# Fitting an antibody to the aromatic face of a cold-shock domain

An exposed patch of aromatic rings bordered by mixed charges poses an awkward chemical problem. A binder has to cover the rings with nonpolar surface while accommodating acidic and basic side chains that sit side by side and are costly to strip of water. Here the patch belonged to a bacterial cold-shock domain (CSD)-containing protein, and the binder was an antibody Fv.

Target sequence: MAEREVGTVKWFNNDKGYGFIERDAGGDIFVHYSAIQGSGYRSLEDGQRVEFAVAEGPRGLQAQEVNRIAD

Starting design: VH: EVQLVQSGAEVKKPGESLKISCKGSGYTFTDYFIGWVRQMPGKGLEWMGDIVPEDSFPTYSEKFKVQVTISADKSISTAYLQWSSLKASDTAMYYCAREDPRSTSPRVSGLDYWGQGTLVTVSS VL: DIVMTQTPLSLSVTPGQPASISCRSSQSHPYLDSVSSLHWYLQKPGQSPQLLIYKASKRASGVPDRFSGSGSGTDFTLKISRVEAEDVGVYYCSQDFDMSTTFGQGTKVEIK

Predicted starting complex, target first:
């Protein structure tokens, strides 16, 4: 299992399918809607707490396997 | 007042390198993507790519991904477009423009402010 | 890759008459909203492009209400209810969903 980080959704544009997570470790990381786990709506809310793996993607580092967590 | 001010016109020879700039002011620079748009003489607009300045996270159009490098220096609110080896076919006007990626209603979406353009002439 | 096709490519209009420009994308996205990603720009002679309509139908700041946009799916339209001399230029549509932007070829609007 890849290392998991925790962060807060800085913003997510549900119409365009991408956004950024502010990492607890510092800095922002890109998230694409396809990385959001679960079925149905692949969406996130601004301020949502999330856990995720960090991986290399086409644009550089991005979040993968993103799950919402309770805060 | 939001402004995007680009570096001045360039006259270059084939094979030379070039780095042009786009400086943003009047807004929080790191909140917006900076995109680059080419317009060849007498032709339409071509999106080349963009960058998220906060993380230097560029995206390229397939056509341009091996031809140019897009970068940013957030400490001076500036984005860059650069070539390692210019060709005569690179002669064009180059615009930078910003986009608010967080487009929820009623936020403005799309390339809402544009630079004045940088004319690059590559003489054979 | 998305291709944006504008028709007509050139339009000559009598002042005070309406004009209509069509923009069609080669495909829609199964999850992402095409309406929110569809924008129109005007490039007046000798000027940088300027945002005219965003999210298919919303006018940018300072844009007169004679400009309107509509459409859904893959078919979008820009209308000018009464063309004025200051409306001369090249109109471009764009689609920017999924982290990339594609412009249409442009429609040149002239006064005859």
């Amino acid at each position: 299992m890849a290392e998991r980080e925790v962060g807060t959704v800085k913003w997510f544009n549900n119409d365009k399918g991408y956004g950024f997570i502010e990492r607890d470790a510092g800095g922002d990381i890109f998230v694409h809607y396809s990385a959001i786990q679960g079925s149905g709506y692949r969406s996130l809310e601004d301020g949502q707490r999330v856990e995720f793996a960090v991986a290399e993607g086409p644009r550089g580092l991005q979040a993968q396997e993103v799950n919402r967590i309770a805060d | 007042e939001v402004q995007l001010v680009q570096s001045g016109a360039e006259v270059k020879k084939p094979g030379e390198s070039l780095k042009i700039s786009c400086k943003g002011s009047g807004y929080t620079f790191t909140d917006y993507f900076i995109g680059w748009v080419r317009q060849m003489p007498g032709k339409g607009l071509e999106w080349m790519g963009d960058i998220v300045p906060e993380d230097s996270f560029p995206t390229y159009s397939e056509k341009f991904k091996v031809q140019v490098t897009i970068s940013a220096d957030k400490s001076i609110s500036t984005a860059y477009l650069q070539w390692s080896s210019l060709k005569a076919s690179d002669t064009a006007m180059y615009y930078c423009a910003r986009e608010d990626p967080r487009s929820t209603s009623p936020r403005v979406s799309g390339l809402d402010y544009w630079g004045q353009g940088t004319l690059v002439t590559v003489s054979s | 890759d998305i291709v944006m096709t504008q028709t007509p490519l050139s339009l000559s209009v009598t002042p005070g008459q309406p004009a209509s420009i069509s923009c069609r994308s080669s495909q829609s996205h199964p999850y992402l909203d095409s309406v929110s990603s569809l924008h129109w720009y005007l490039q007046k002679p000798g000027q940088s492009p300027q945002l005219l309509i965003y999210k298919a139908s919303k006018r940018a700041s300072g844009v007169p209400d004679r400009f309107s946009g509509s459409g859904s799916g893959t078919d979008f339209t820009l209308k000018i209810s009464r063309v004025e001399a200051e409306d001369v230029g090249v109109y471009y549509c764009s689609q920017d969903f999924d982290m990339s932007t594609t412009f249409g070829q442009g429609t040149k609007v002239e006064i005859k």

All structures and effects on binding were computed, and none has been tested experimentally. HC and LC mark the antibody's heavy- and light-chain residues, numbered sequentially along each chain rather than by an antibody convention. Residues without either prefix belong to the target.

In the starting model, the antibody covered the target's W11, Y18, F20, F30 and Y33, with D15, K16, D28 and R59 around the rim. Each mutant was built on the running best, initially the starting design, and compared with it.

## HC D50→N and HC S103→F

Computed against the running best, HC D50→N with HC S103→F was negative for binding. HC D50, in CDR-H2, had formed a salt bridge with R59, and HC S103, in CDR-H3, had hydrogen-bonded to N13. The mutant could not be placed reliably on the target. Lost charge or added bulk might have been responsible, but the pair did not separate them.

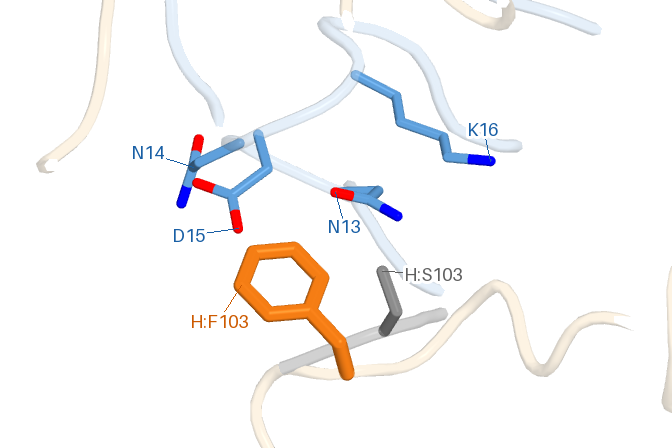
HC S103→F near target N13, N14, D15 and K16, with the old side chain gray, the new one orange and target residues blue. Dashes in these pictures mark polar contacts in a single prediction; a bond that most other predictions lack is treated as absent in the text.

## HC D50→E

Predicted binding after HC D50→E remained comparable. Glutamate kept the negative charge on a longer arm, but gave up the R59 salt bridge and found no lasting partner. Elsewhere, LC D98 gained a backbone hydrogen bond with K16. That particular salt bridge therefore seemed dispensable, and the running best was unchanged.

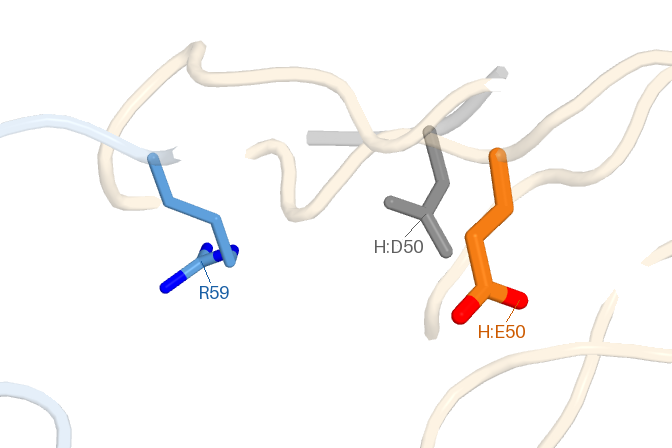
HC D50→E beside target R59.

## HC E99→K and HC S103→Q

In a word, the prediction for HC E99→K with HC S103→Q was worse. These CDR-H3 positions had supplied a salt bridge to K16 and a hydrogen bond to N13, respectively. Putting lysine opposite lysine plausibly turned attraction into repulsion, although the modelled complex was too uncertain to show this, and the glutamine may also have contributed.

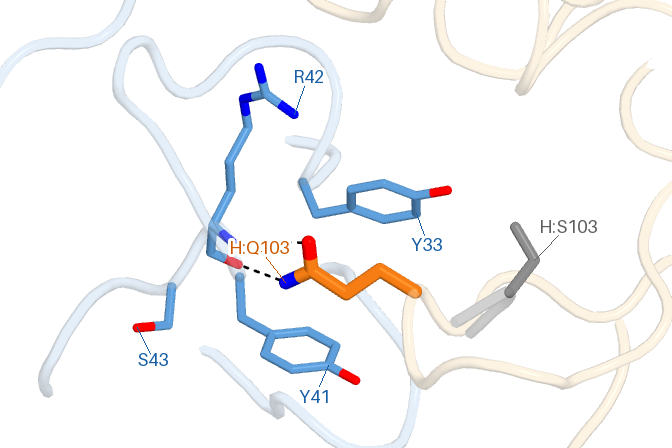
HC S103→Q with target Y33, Y41, R42 and S43, the old binder superimposed on the new pose.

## HC D50→S

The computed effect of HC D50→S was negative for binding. Serine removed the carboxylate that had paired with R59, and no dependable bound arrangement emerged. Since glutamate had been tolerated without that pairing, negative charge in this region probably mattered more than the specific bridge. The earlier asparagine-containing mutant fitted this reading too.

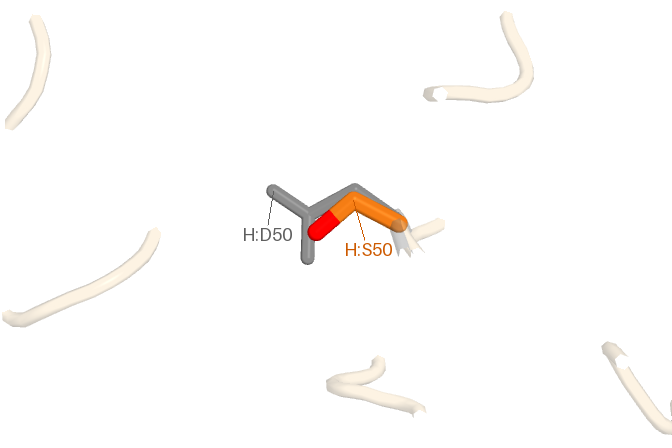
HC D50→S, with the old binder overlaid on the new pose and no target residue near enough to draw.

## HC E54→L and LC D98→Q

Modelled binding after HC E54→L and LC D98→Q stayed about level. In CDR-H2, leucine removed an acid close to D28 and rested against K10. In CDR-L3, glutamine lost the hydrogen bond to H32 and only grazed K16. The antibody shifted, bringing HC F33 onto W11 and K16 and switching HC D50 from R59 to K16. Gains and losses may have cancelled, and neither mutation was kept.

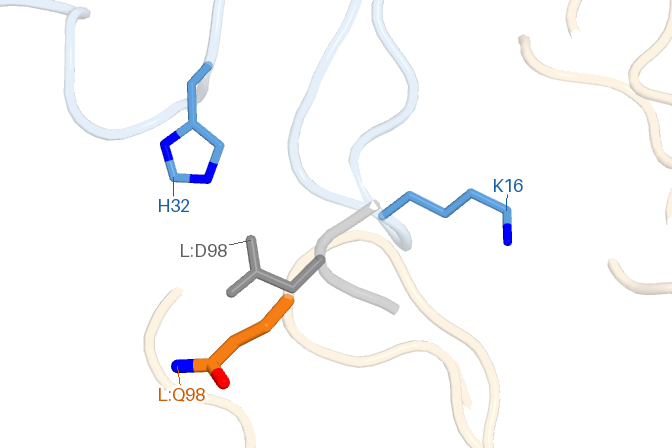
LC D98→Q near target K16 and H32.

## LC S37→E

Summed up in a word, the prediction for LC S37→E was better. This CDR-L1 serine had made no persistent contact, whereas glutamate reached K16, lay against it and formed a salt bridge. LC K55 also paired with D15, and LC D33 lost both its unfavorable approach to that acid and its backbone bond there. Better charge matching around D15 and K16 was a likely explanation. This mutant became the running best.

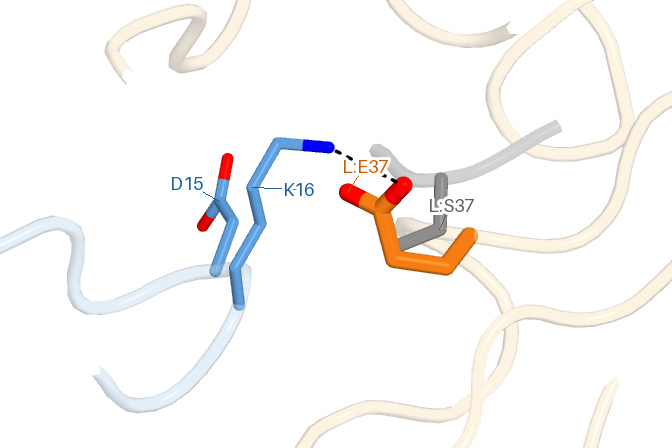
LC S37→E beside target D15 and K16.

## LC D96→W

Computed against the new running best, LC D96→W was flat for binding. The CDR-L3 aspartate had by now been only brushing K16, and tryptophan packed against both K16 and Y18. However, K16 lost its salt bridge with LC E37 and its hydrogen bond with HC S109. The extra packing apparently only repaid the lost polar contacts, and the mutation was set aside.

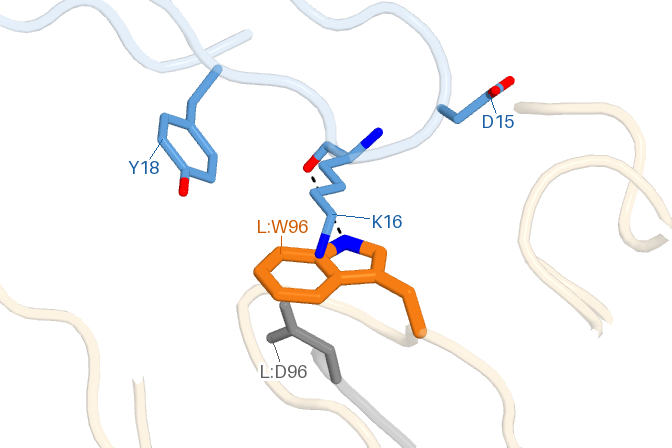
LC D96→W among target D15, K16 and Y18.

## LC D98→H

Predicted binding deteriorated after LC D98→H. Aspartate had hydrogen-bonded to H32, and the mutant gave no trustworthy pose to inspect. Losing that bond seemed an incomplete explanation, because the earlier glutamine-containing mutant had also lost it and held level. The rigid histidine ring may have been harder to accommodate.

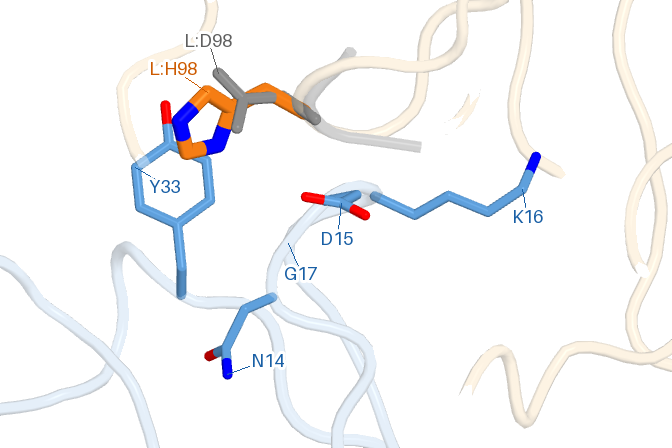
LC D98→H with target N14, D15, K16, G17 and Y33, the old binder laid over the new pose.

## HC P101→V

The short verdict on HC P101→V was better, and by a large predicted margin. Like proline, valine at this CDR-H3 position packed against W11 and made a backbone hydrogen bond to N13, so its own contacts did not explain the gain.

The antibody as a whole shifted, however. HC F33, in CDR-H1, gained packing against W11, N13 and K16, while HC E99 lost its salt bridge to K16. Proline's ring constrains the backbone, and replacing it with a compact nonpolar side chain may have let the interface settle differently. The mutation was carried forward.

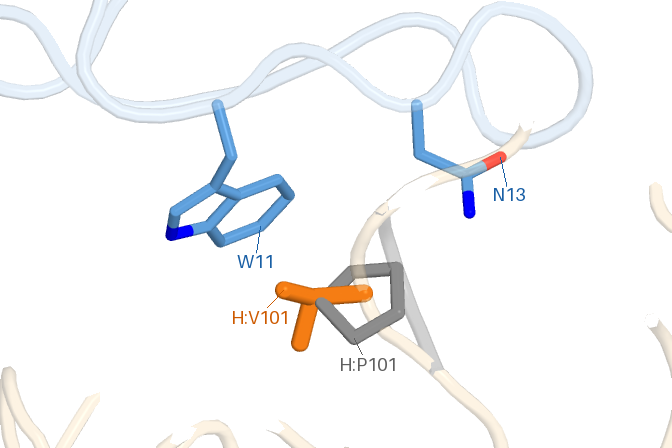
HC P101→V beside target W11 and N13, the old binder superimposed on the new pose.

## HC F57→N

Relative to the running best, HC F57→N was computed to be negative for binding. The CDR-H2 phenylalanine had nestled against Y18, F20, F30 and R59, whereas asparagine offered only a hydrogen bond to R59. A small polar amide was probably a poor substitute for broad nonpolar coverage of the rings.

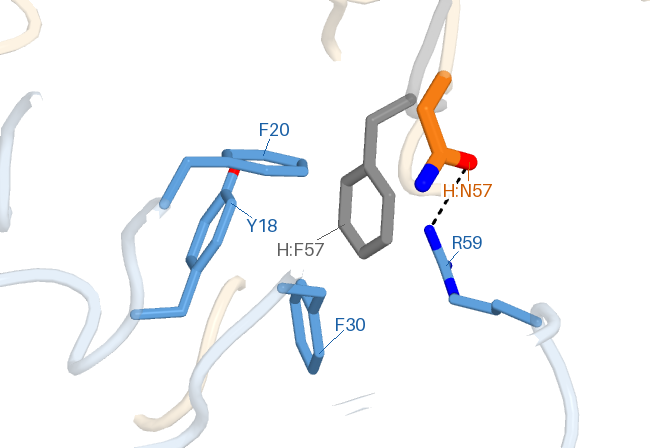
HC F57→N among target Y18, F20, F30 and R59.

## HC D55→Y and LC E37→S

Predicted binding improved greatly after HC D55→Y and LC E37→S. In CDR-H2, HC D55 had touched F20 while holding its charge near D28. Tyrosine packed against both and hydrogen-bonded to K10 and D28, a natural fit where aromatic surface meets charged rim.

LC E37, once paired with K16, had come to lie beside D15 in the shifted pose. Restoring serine kept that packing without the like charge. Both mutations thus plausibly relieved repulsion, and neither could be credited alone. Although the salt bridges from HC E54 to K10 and LC D96 to K16 were lost, this mutant became the running best.

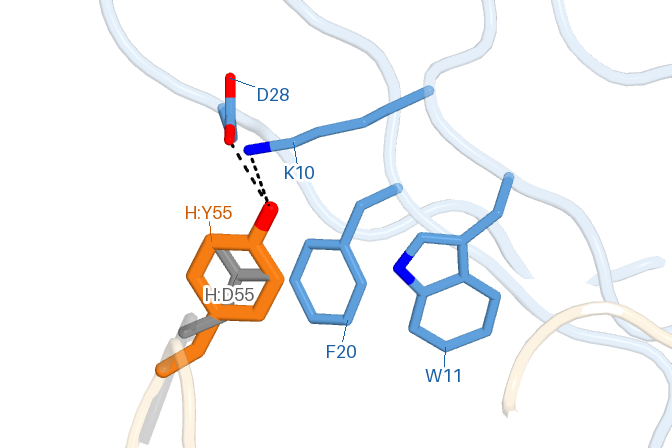
HC D55→Y near target K10, W11, F20 and D28.

## LC L32→M

The computed outcome of LC L32→M was flat for binding. Either nonpolar side chain at this CDR-L1 position lay against N14. LC D96 regained its salt bridge to K16, while LC Y31 lost a hydrogen bond to the D15 backbone. The exchange appeared even, and leucine stayed.

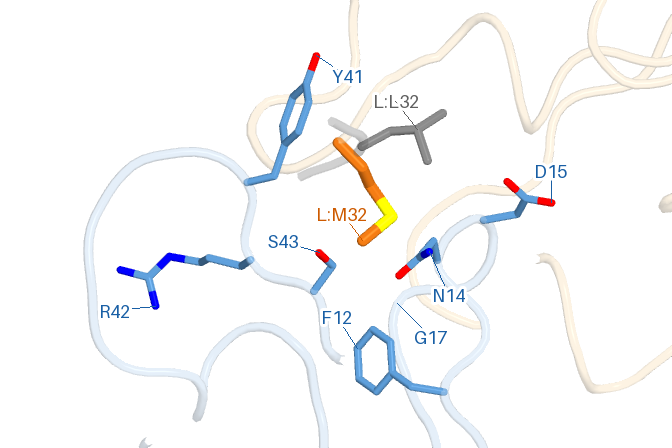
LC L32→M with nearby target residues, including F12, N14, D15 and R42.

## HC F57→M and LC Y31→L

Modelled binding after HC F57→M and LC Y31→L remained comparable. Methionine preserved the packing against Y18, F20, F30 and R59 that asparagine had lost, suggesting that nonpolar bulk mattered more there than aromaticity. In CDR-L1, leucine gave up tyrosine's hydrogen bonds to the D15 and K16 backbone but touched N14, Y33 and R42. Neither mutation was retained.

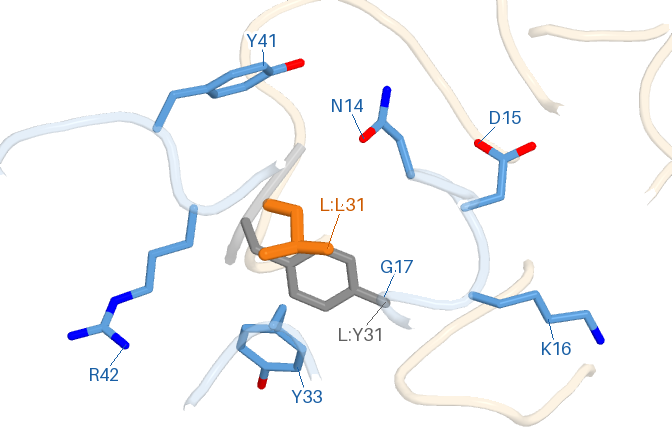
LC Y31→L with target residues including N14, D15, K16, Y33 and R42.

## HC R102→I and LC H39→N

In a word, HC R102→I with LC H39→N was predicted to be neutral. The CDR-H3 arginine had lain against W11 and formed a salt bridge with D46, while isoleucine only skimmed these residues and N13. In CDR-L1, asparagine lost histidine's marginal contact with D15. A new backbone hydrogen bond from HC P58 to R59 may have offered some compensation. The running best stood.

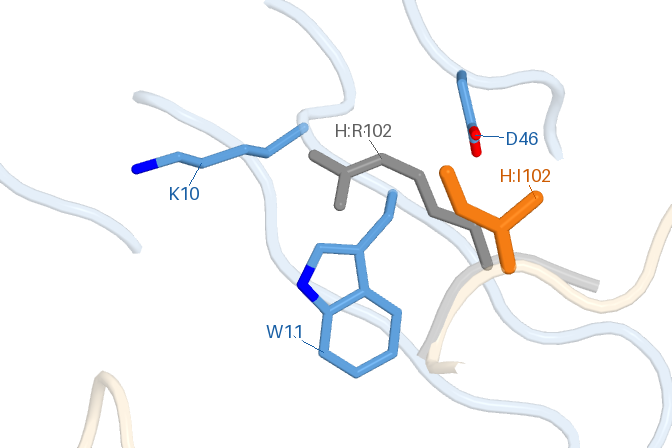
HC R102→I near target K10, W11 and D46.

## HC S109→H

Computed against the running best, HC S109→H was flat for binding. Histidine turned a glancing CDR-H3 contact with D15 into a hydrogen bond. Such a bond replaces bonds to water, which may explain the lack of net benefit. Serine was kept.

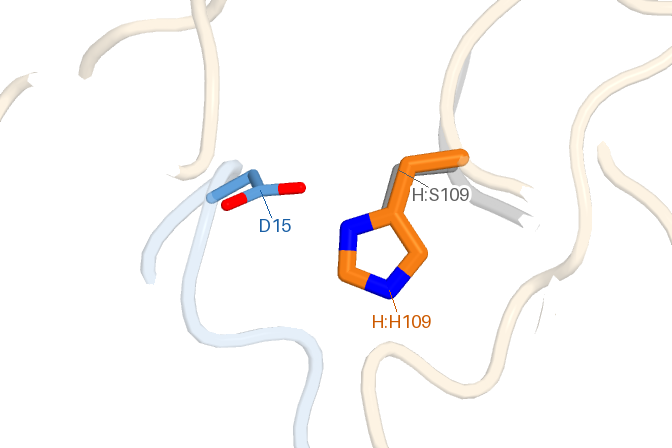
HC S109→H beside target D15.

## HC R102→Y

Predicted binding after HC R102→Y was much the same. Tyrosine maintained the packing against W11 but lost the salt bridge with D46. Together with the isoleucine-containing mutant, this suggested that the bridge contributed little overall. Arginine remained in the running best.

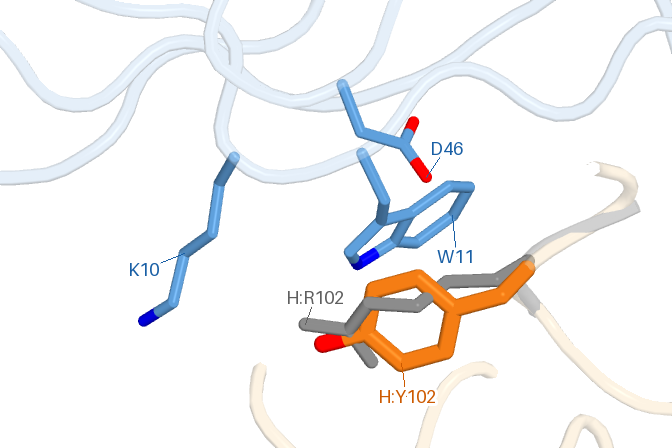
HC R102→Y with target K10, W11 and D46.

## LC Y31→M

The one-word prediction for LC Y31→M was neutral. Methionine still rested against Y33 but lost the contact with G17 and the hydrogen bonds to the target backbone. Meanwhile, LC D96 paired with K16 again, and HC E99 no longer sat close to D15. Improved electrostatics may have offset the losses, and the mutation was not adopted.

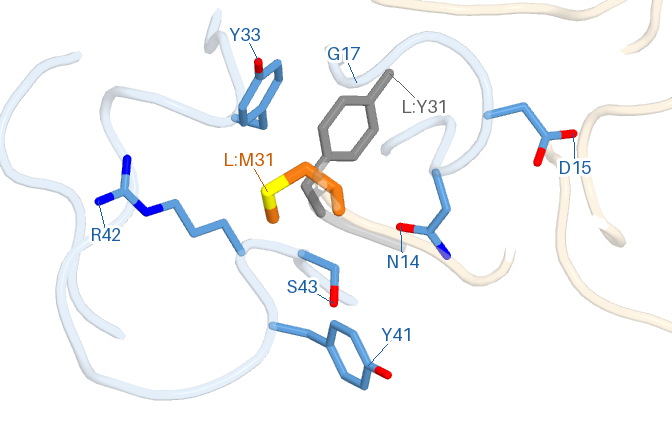
LC Y31→M with target residues including D15, G17, Y33 and R42.

## HC V101→Y

Put briefly, the prediction for HC V101→Y was worse. Tyrosine still touched W11, but the backbone hydrogen bond to N13 disappeared. So did the HC D100 bond to N13 and the HC S103 contacts with N13 and N14. The large ring probably displaced a stretch of CDR-H3 that valine had allowed to lie close to the target.

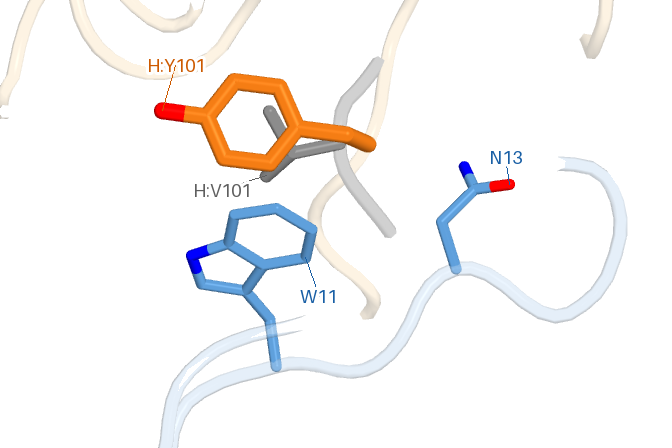
HC V101→Y beside target W11 and N13.

## The overall best and what the predictions favored

The best design in the series came from the HC D55→Y and LC E37→S mutant, and its predicted binding was far better than the starting design's. With LC S37 restored, it differed from the start only by HC D55→Y and HC P101→V. Its interface was modelled with confidence.

Final design: VH: EVQLVQSGAEVKKPGESLKISCKGSGYTFTDYFIGWVRQMPGKGLEWMGDIVPEYSFPTYSEKFKVQVTISADKSISTAYLQWSSLKASDTAMYYCAREDVRSTSPRVSGLDYWGQGTLVTVSS VL: DIVMTQTPLSLSVTPGQPASISCRSSQSHPYLDSVSSLHWYLQKPGQSPQLLIYKASKRASGVPDRFSGSGSGTDFTLKISRVEAEDVGVYYCSQDFDMSTTFGQGTKVEIK

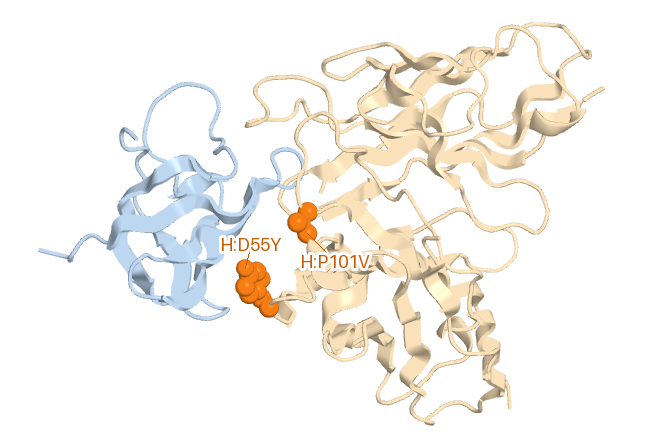
The whole final complex, with the target pale blue, the binder pale orange and the side chains from HC D55→Y and HC P101→V as orange spheres.

The predictions favored nonpolar coverage of the target's W11, Y18, F20 and F30, supplied by HC F33, HC V52, HC F57, HC V101 and LC M99. HC position 57 appeared to need a sizeable hydrophobic side chain. HC position 101 did best with compact valine, in a loop whose backbone bonded to N13. Tyrosine at HC position 55 suited the boundary between F20 and the charged K10 and D28, although its effect was never isolated.

Around the rim, the predictions favored an acid at HC position 50, which finally paired with K16, and aspartate over histidine at LC position 98, facing H32. The choice at LC position 37 seemed to depend on whether the pose placed it near K16 or D15. LC positions 31 and 32 and HC positions 102 and 109 tolerated the substitutions tried without gain.

The changes to avoid, on these predictions, were a small polar residue at HC position 57, a bulky ring at HC position 101 and loss of charge at HC position 50. More tentatively, they included lysine at HC position 99 and any added acid that the pose would leave beside D15 or D28.